# Editing an antibody Fv against a bacterial response regulator

The target is a bacterial response regulator transcription factor: MGPGLMEKMVDGILDSDTVKTEPVELELAQLTPRELDVLNLIGVGSTNREIARQLYITEGTVKTHITHIFNRLNLRNRSQLAIYAISAKQNC

The starting Fv, numbered sequentially along each chain: VH: QVQLLQSGAELVRPGASVTLSCKASGYTFTDYEMHWVKQTPVRGLDWIGAFDTDEDTQASNQKVKGRAILTADKSSSTAYMELRSLTSEDSAVYYCTRFIGDTHSPVWGTGTTVTVSS VL: DVLMTQTPLSLPVSLGGQASISCRSSQSLQNILGINLLEWYLQKPGQSPKLLIYKASDRDSGVPDRFSGSGSGTDFTLKISRVETEDLGVYYCFQSYYEPLTFGGGTKLEIK

This is the structural model for those sequences.
């Protein structure tokens, strides 16, 4: 995954332009309900420990969910994931 | 089968530092945080902090921030707590513990008594 | 910090009697799934704390059914029926929902 792809994802969500509710909803449909819960908690600034407690799971399970979310959304760092989560909430 | 074996009692002078160890066995060390809890007769049980044994990060109770340094050695499955600038208020029993998760019971260490004496 | 208030501080009971311990938190301990991150521990003299109850009401493995936990949100109760000598010690409630994690002040169970 190159840096340009990550920046395109961020630009499409934050700057613009053509992020439609439908594309975000299709991306979110790739996530399981628990993965959506994790994504939403990242968007409000939760740490992995806080997420684990909110969902009554281990930190290891939280990290596994985060890895799956990264792969499904083609994102590579937590800052990008938090930005995505905030933008997705606004378009929903 | 899961055990947390703590280092032996410590007698230390005020102003010094002490490092307590907690050796884990019977589970995958990096799958769980290690927590540290202080116990005194007056205040009871006080949470000191937690260390993420996979990512090597700590969270600390603000009351001890900067004085309690939490670390771990993955190769030996051993967690450490260094307490700096000791005072008589640090005289206590200190436990390491792996608190309950989604499918497992908590495990508490055997406890280490620290006595700070002038 | 979440304050955990236990009452009573000392609880004398007769063998075979019933004990009831209250724990109140200053914030709700119920997570977004409706699970209460409230635990009860017993510490016998000279021992590490041992888990009795988790999720406010679920008994840990091997804990007799004469121990029962109840409550939700901010108000929780541990009941012990048919008290035995092995039940003596200090009982603590504990919350793990908010950092710093906090314990109640303890309740010493004594035989009269």
């Amino acid at each position: 995954m190159g840096p340009g792809l990550m920046e395109k994802m961020v630009d499409g969500i934050l700057d613009s332009d053509t992020v439609k509710t439908e594309p975000v909803e299709l991306e979110l449909a790739q996530l399981t309900p628990r993965e959506l819960d994790v994504l939403n908690l990242i968007g409000v600034g939760s740490t992995n420990r806080e997420i684990a407690r909110q969902l009554y799971i281990t930190e290891g399970t939280v990290k596994t969910h985060i890895t799956h979310i990264f792969n499904r959304l083609n994102l590579r760092n937590r800052s990008q994931l938090a930005i995505y989560a905030i933008s997705a909430k606004q378009n929903c | 089968q899961v055990q947390l074996l703590q280092s032996g009692a410590e007698l230390v002078r005020p102003g010094a530092s002490v490092t307590l160890s907690c050796k884990a066995s019977g589970y995958t060390f990096t799958d769980y945080e290690m927590h540290w809890v202080k116990q005194t007769p007056v205040r009871g049980l006080d949470w000191i902090g937690a260390f993420d044994t996979d990512e090597d990060t700590q969270a600390s109770n603000q009351k001890v921030k900067g004085r309690a340094i939490l670390t771990a050695d993955k190769s030996s499955s051993t967690a450490y707590m260094e307490l700096r600038s000791l005072t008589s208020e640090d005289s206590a029993v200190y436990y390491c513990t792996r608190f309950i998760g989604d499918t497992h019971s908590p495990v508490w260490g055997t406890g280490t008594t620290v006595t700070v004496s002038s | 910090d979440v304050l955990m208030t236990q009452t009573p501080l000392s609880l004398p009971v007769s063998l075979g009697g019933q004990a009831s311990i209250s724990c109140r938190s200053s914030q709700s301990l119920q997570n977004i799934l409706g699970i209460n991150l409230l635990e009860w521990y017993l510490q016998k003299p000279g021992q590490s704390p041992k888990l009795l109850i988790y999720k406010a009401s679920d008994r840990d493995s091997g804990v007799p059914d004469r121990f029962s936990g109840s409550g939700s949100g901010t108000d929780f109760t541990l009941k012990i029926s048919r008290v035995e000598t092995e039940d003596l010690g200090v009982y603590y409630c504990f919350q793990s929902y908010y950092e710093p994690l906090t314990f109640g002040g303890g309740t010493k169970l004594e035989i009269k």

All structures and binding effects here come from computation, not experiment.

## The light chain around target Arg53 and Gln54

Design 1 combines light Ile32Lys, Ser96Tyr and Glu99Pro. Originally, the isoleucine lies against target Leu41, Gln54 and Leu55, the serine's backbone hydrogen-bonds to target Arg53, and the glutamate forms salt bridges with target Arg49 and Arg53. The design is predicted to bind worse, so the start remains the parent sequence, on which further edits are made. No reliable pose emerges, though lysine plausibly suits the leucine patch poorly.

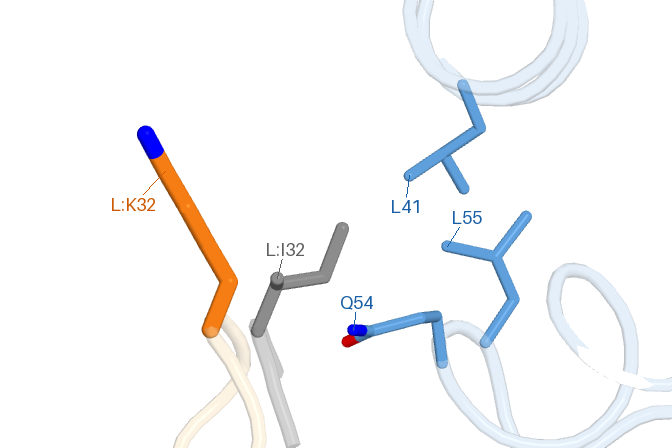
Light Ile32Lys near target Leu41, Gln54 and Leu55, with the old side chain gray, the new one orange and target residues blue. Here and below, any dashes link polar atoms that lie close in one sampled model; some don't hold up in repeat predictions, and the text doesn't count them.

Design 2 makes light Leu37Glu, Tyr97Trp and Glu99Gln. All three old residues touch target Arg53; the leucine also meets target Tyr56, and the tyrosine hydrogen-bonds to target Gln54. Predicted affinity decreases sharply, with no dependable structure to show why.

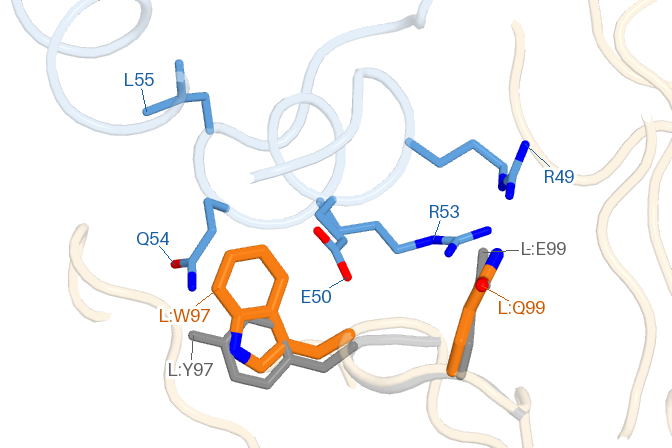
Light Glu99Gln and Tyr97Trp near target Arg49, Arg53 and Gln54.

Design 3 pairs heavy Asp52Ser, at a salt bridge to target Lys63, with light Leu33Arg, at a contact with target Leu55. It is predicted to bind worse. The serine loses the bridge, and the arginine approaches target Arg34, where like charges may repel.

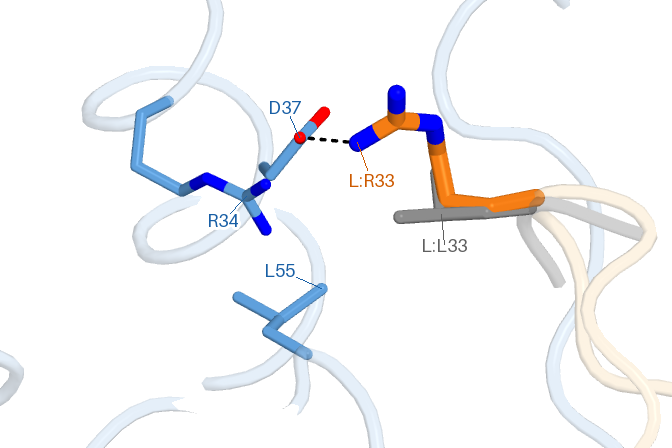
Light Leu33Arg near target Arg34, Asp37 and Leu55.

Design 4 repeats light Leu37Glu and Tyr97Trp around target Arg53, adding light Leu101Pro at a residue that grazes that arginine. Predicted binding is much worse, and the pose is uncertain. The edits shared with design 2 are suspects, but neither is tested alone.

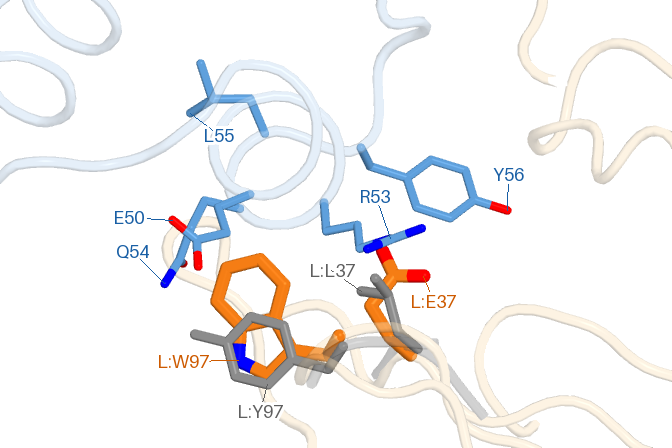
Light Tyr97Trp and Leu37Glu near target Arg53, Gln54 and Tyr56.

Design 5 makes light Ser96Ala and Tyr97Leu, replacing residues hydrogen-bonded to target Arg53 and Gln54, respectively. Predicted affinity increases, and both edits enter the parent sequence. The leucine rests against target Arg53 while the alanine only brushes it. Both hydrogen bonds disappear, so the contacts do not explain the gain.

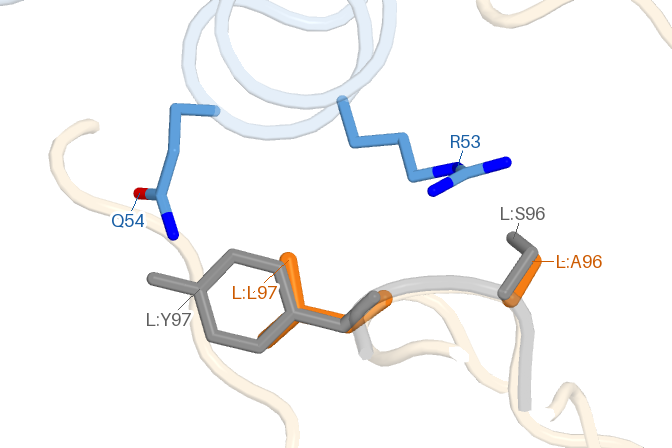
Light Tyr97Leu and Ser96Ala beside target Arg53 and Gln54.

## The heavy loops, target Tyr56 and nearby charges

Design 6 introduces heavy Asp31Asn, Thr57Asp and Asp102Glu, where the old residues just reach target Gly60, Arg49 and Tyr56, respectively. It is predicted to bind better, and all three edits are carried forward. In a shifted pose, heavy Asp57 pairs with target Arg49, while heavy Glu102 bridges to target Arg34 and bonds backbone to backbone with target Tyr56. Glutamate's extra reach may help, though its contribution is not isolated.

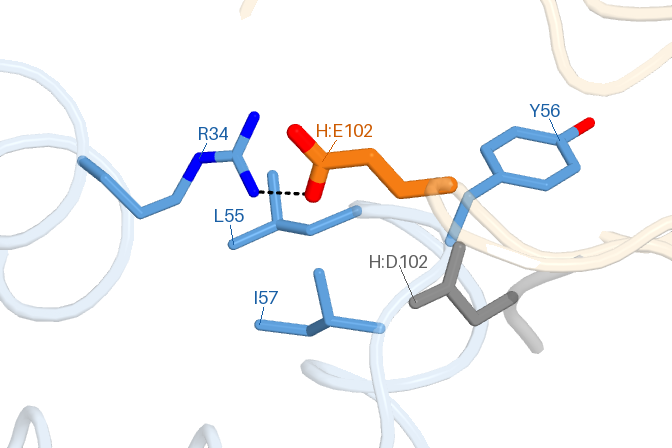
Heavy Asp102Glu near target Arg34, Tyr56 and Ile57.

Design 7 combines heavy Gly101Leu, at the edge of target Tyr56, with light Leu33Lys, where the leucine now contacts target Asp37 and Leu41. Predicted affinity decreases. The new leucine meets target Arg53 and Tyr56, and the lysine pairs with target Asp37. However, the pose moves and heavy Ile100 and Glu102 lose interactions with target Tyr56, perhaps outweighing the new salt bridge.

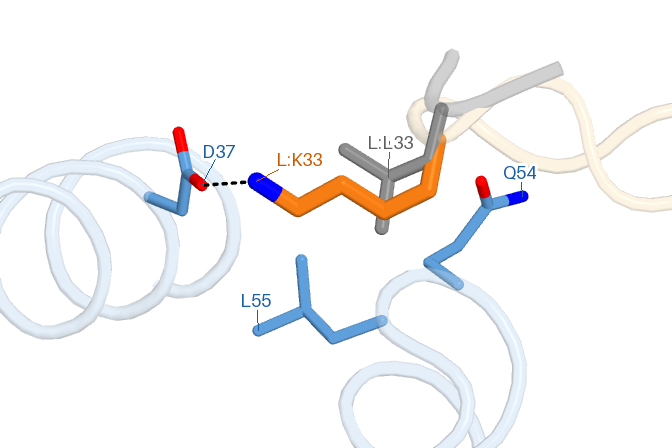
Light Leu33Lys near target Asp37, Gln54 and Leu55.

Design 8 makes heavy Ile100Tyr and light Lys55Pro, both at contacts with target Tyr56, plus light Asn31Tyr, at a hydrogen bond to target Gln54. It is predicted to bind far worse. Without a trustworthy pose, crowding by the rings or loop distortion by proline remains conjecture.

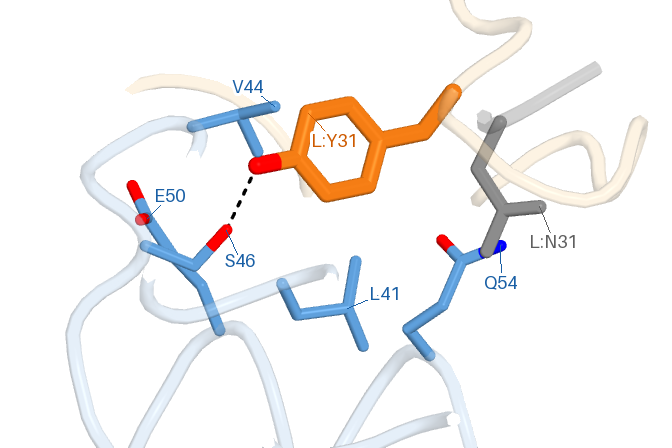
Light Asn31Tyr near target Leu41, Val44 and Gln54.

Design 9 carries heavy Glu33Arg, heavy Ile100Leu and light Tyr54Phe. The glutamate pairs with target Arg49, and the other two old residues lie against target Tyr56. Predicted affinity decreases steeply. The new arginine faces target Arg49 and Arg53, and both contacts with the tyrosine fade, suggesting repulsion combined with lost packing.

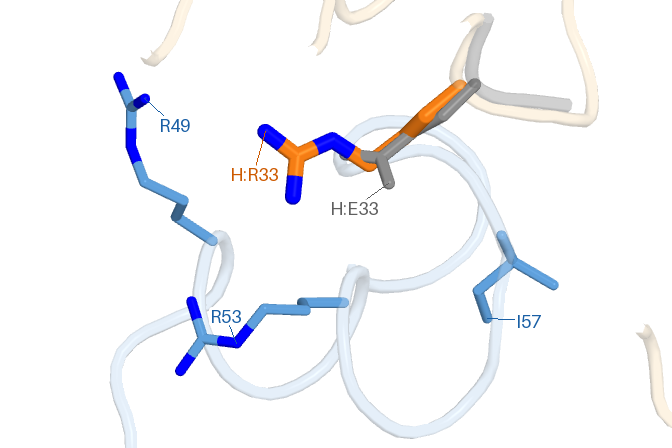
Heavy Glu33Arg near target Arg49, Arg53 and Ile57.

Design 10 makes heavy Ile100Pro and Gly101Leu, where the isoleucine presses against target Tyr56 and the glycine skims it. Predicted affinity is about unchanged, and the parent sequence stays. The pose shifts, and leucine takes over the packing as proline recedes, possibly an even trade.

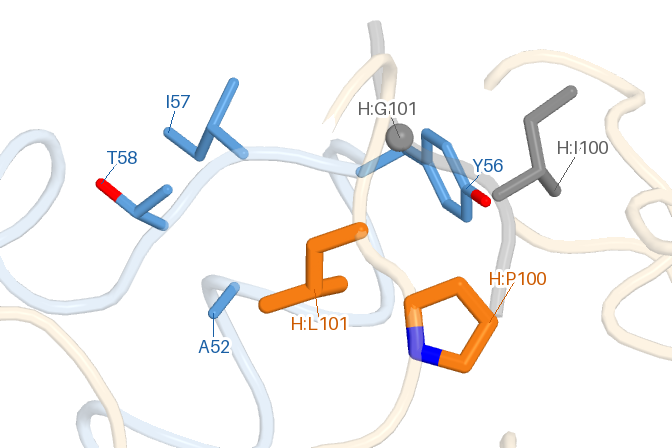
Heavy Gly101Leu and Ile100Pro near target Ala52, Tyr56 and Ile57.

Design 11 repeats heavy Ile100Pro and Gly101Leu beside target Tyr56 and adds light Tyr98Lys, at a residue without stable target contact. It is predicted to bind better and becomes the parent sequence. Heavy Pro100, heavy Leu101 and light Glu39 all meet target Tyr56, though heavy Asp57 loses its salt bridge. Comparison with design 10 credits the lysine in this background. Since it only grazes target Arg53, its effect is probably indirect.

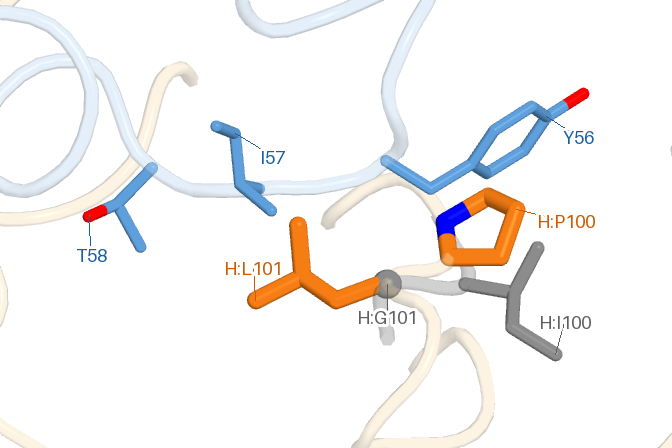
Heavy Gly101Leu and Ile100Pro beside target Tyr56, Ile57 and Thr58.

## Both chains along target Gln54 to Thr58

Design 12 combines heavy Asn31Pro, light Asn31Ile and light Tyr54Gly. In that order, the old residues brush target Thr58, hydrogen-bond to target Gln54 and flank target Tyr56. Predicted binding is much worse. Proline packs against its neighbor on the target, but isoleucine cannot keep the side-chain hydrogen bond and glycine loses contact. These losses, with a shift in pose, may account for the decline.

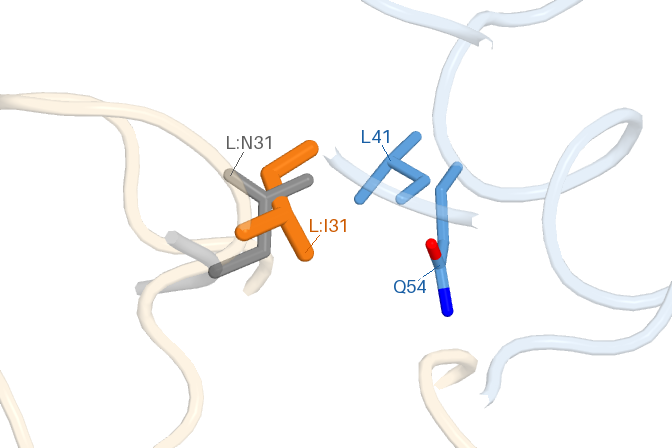
Light Asn31Ile near target Leu41 and Gln54.

Design 13 makes heavy Pro100Leu and light Lys55Ile at contacts with target Tyr56, and light Leu97Gln at a contact with target Arg53 and Gln54. Predicted affinity decreases greatly. The isoleucine keeps its packing and the glutamine hydrogen-bonds to target Gln54, but heavy Leu100 disengages as the pose changes. Proline may have been holding a useful loop shape.

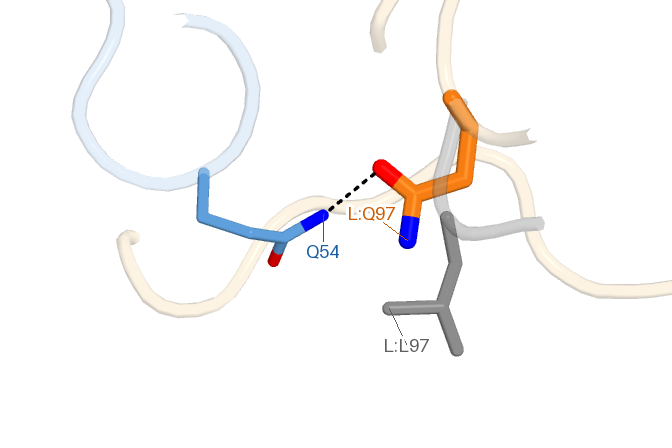
Light Leu97Gln beside target Gln54.

Design 14 pairs heavy Glu102Pro with light Leu97Ser. The glutamate engages target Arg34 and Tyr56, the leucine target Arg53 and Gln54. The design is predicted to bind far worse. Neither replacement holds a contact, probably because proline lacks both the charge and a backbone NH, while serine offers little packing surface.

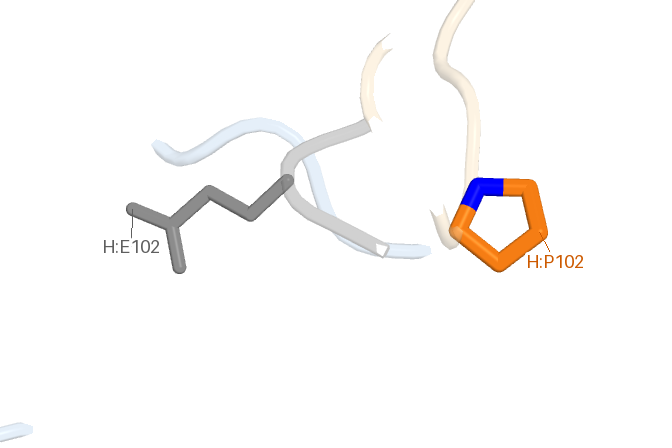
Heavy Glu102Pro, with no target residue close enough to draw.

Design 15 introduces heavy Glu33Asp, light Leu33Pro and light Leu37Asn. The glutamate bridges to target Arg49, light Leu33 touches target Asp37 and Leu41, and light Leu37 touches target Gln54 and Tyr56. Predicted affinity holds roughly steady, and the edits are not kept. Aspartate loses the bridge and proline loses contact, but asparagine bonds to the backbone of target Gln54, which, with new packing elsewhere, may compensate.

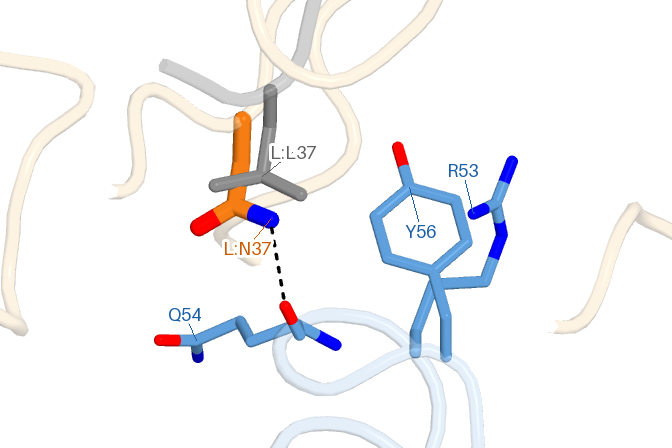
Light Leu37Asn near target Arg53, Gln54 and Tyr56.

Design 16 makes light Leu37Ala, Tyr54Glu and Ala96Lys. The old leucine and tyrosine border target Tyr56, and the old alanine sits against target Arg53. Predicted affinity decreases markedly. Light Ala37 makes no stable contact, while the glutamate and lysine meet target Tyr56 in an altered pose. Lost packing and a long side chain in place of a small one could both contribute.

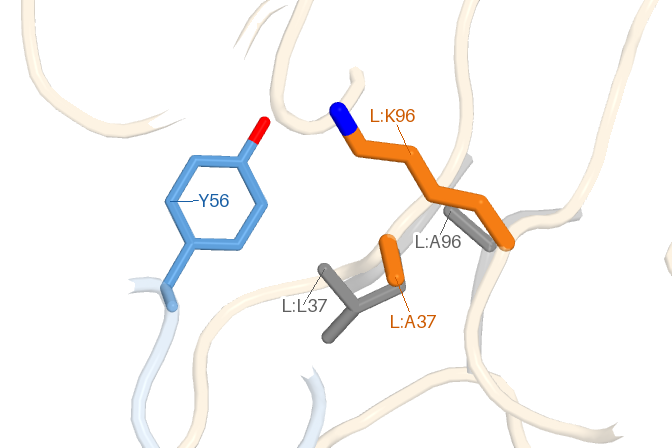
Light Ala96Lys and Leu37Ala near target Tyr56.

## Acidic residues facing target Arg49 and Lys63

Design 17 combines heavy Asp54Glu, at a salt bridge to target Lys63, with light Glu99Met, at bridges to target Arg49 and Arg53. It is predicted to bind about as well as the parent sequence, which is retained. The new glutamate keeps its bridge, and methionine lies along target Arg49. New backbone hydrogen bonds in the shifted pose may offset the lost charge pairs.

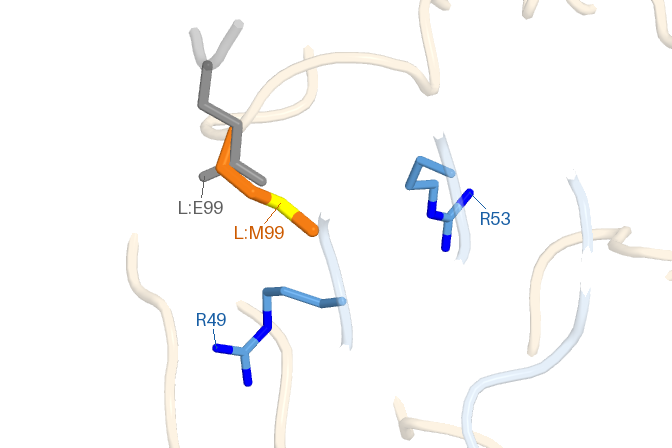
Light Glu99Met beside target Arg49 and Arg53.

Design 18 makes heavy Asp52Ala, heavy Leu101Met and light Leu97Ile. The aspartate touches target Arg49 near target Glu59, the heavy leucine covers target Tyr56 and Ile57, and the light leucine meets target Arg53 and Gln54. Predicted affinity hardly moves, so the parent sequence stands. Methionine preserves the packing while the other two contacts weaken or vanish; relief of repulsion from target Glu59 may balance this.

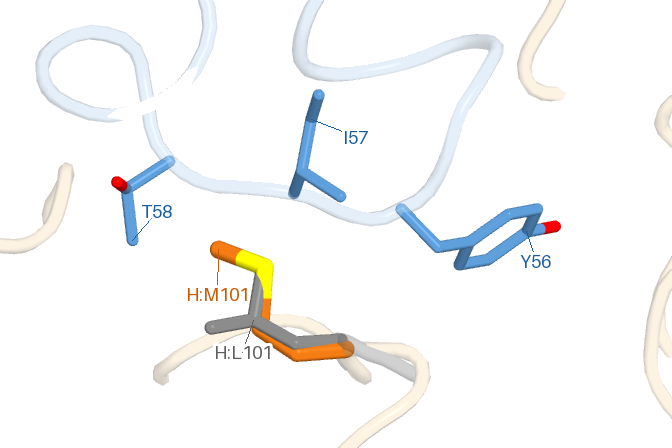
Heavy Leu101Met near target Tyr56, Ile57 and Thr58.

## What this target wants from a binder

The best overall is design 11, predicted to bind far better than the start. It carries heavy Asp31Asn, Thr57Asp, Ile100Pro, Gly101Leu and Asp102Glu, with light Ser96Ala, Tyr97Leu and Tyr98Lys.

Its sequence: VH: QVQLLQSGAELVRPGASVTLSCKASGYTFTNYEMHWVKQTPVRGLDWIGAFDTDEDDQASNQKVKGRAILTADKSSSTAYMELRSLTSEDSAVYYCTRFPLETHSPVWGTGTTVTVSS VL: DVLMTQTPLSLPVSLGGQASISCRSSQSLQNILGINLLEWYLQKPGQSPKLLIYKASDRDSGVPDRFSGSGSGTDFTLKISRVETEDLGVYYCFQALKEPLTFGGGTKLEIK

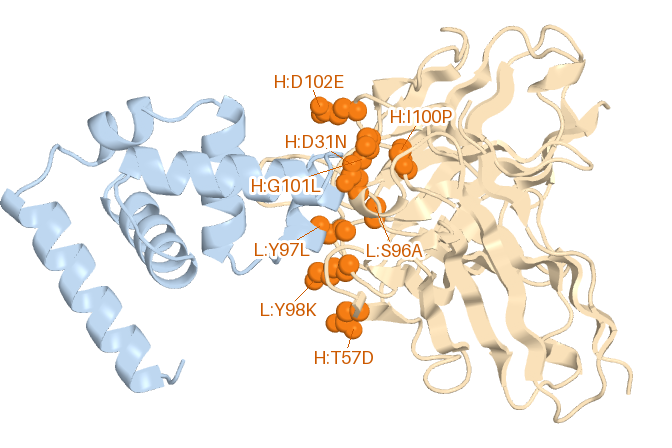
The whole final complex, with the target pale blue, the binder pale orange and side chains that differ from the start as orange spheres.

The predictions favor surrounding target Tyr56 with heavy Pro100, leucine or methionine at heavy 101, and light Leu37, Glu39, Tyr54 and Lys55. They also favor acids facing the target's basic residues: heavy Glu102 at Arg34, heavy Glu33 at Arg49, and heavy Asp54 and Glu55 at Lys63. Some salt bridges, including those of light Glu99, appear replaceable.

Around target Arg53 and Gln54, the preferred light chain has a hydrogen-bonding Asn31, a small residue at 96, a branched hydrophobic one at 97 and lysine at 98. Light Ile32 supplies nonpolar packing against target Leu41 and Val44.

Designs fare worse in prediction with positive charge at heavy 33 or light 32 and 33, bulk at light 96, light Glu37 together with Trp97, proline at heavy 102, or a replaced light Tyr54. Each of these comes with other edits, so they are patterns to avoid rather than proven individual causes.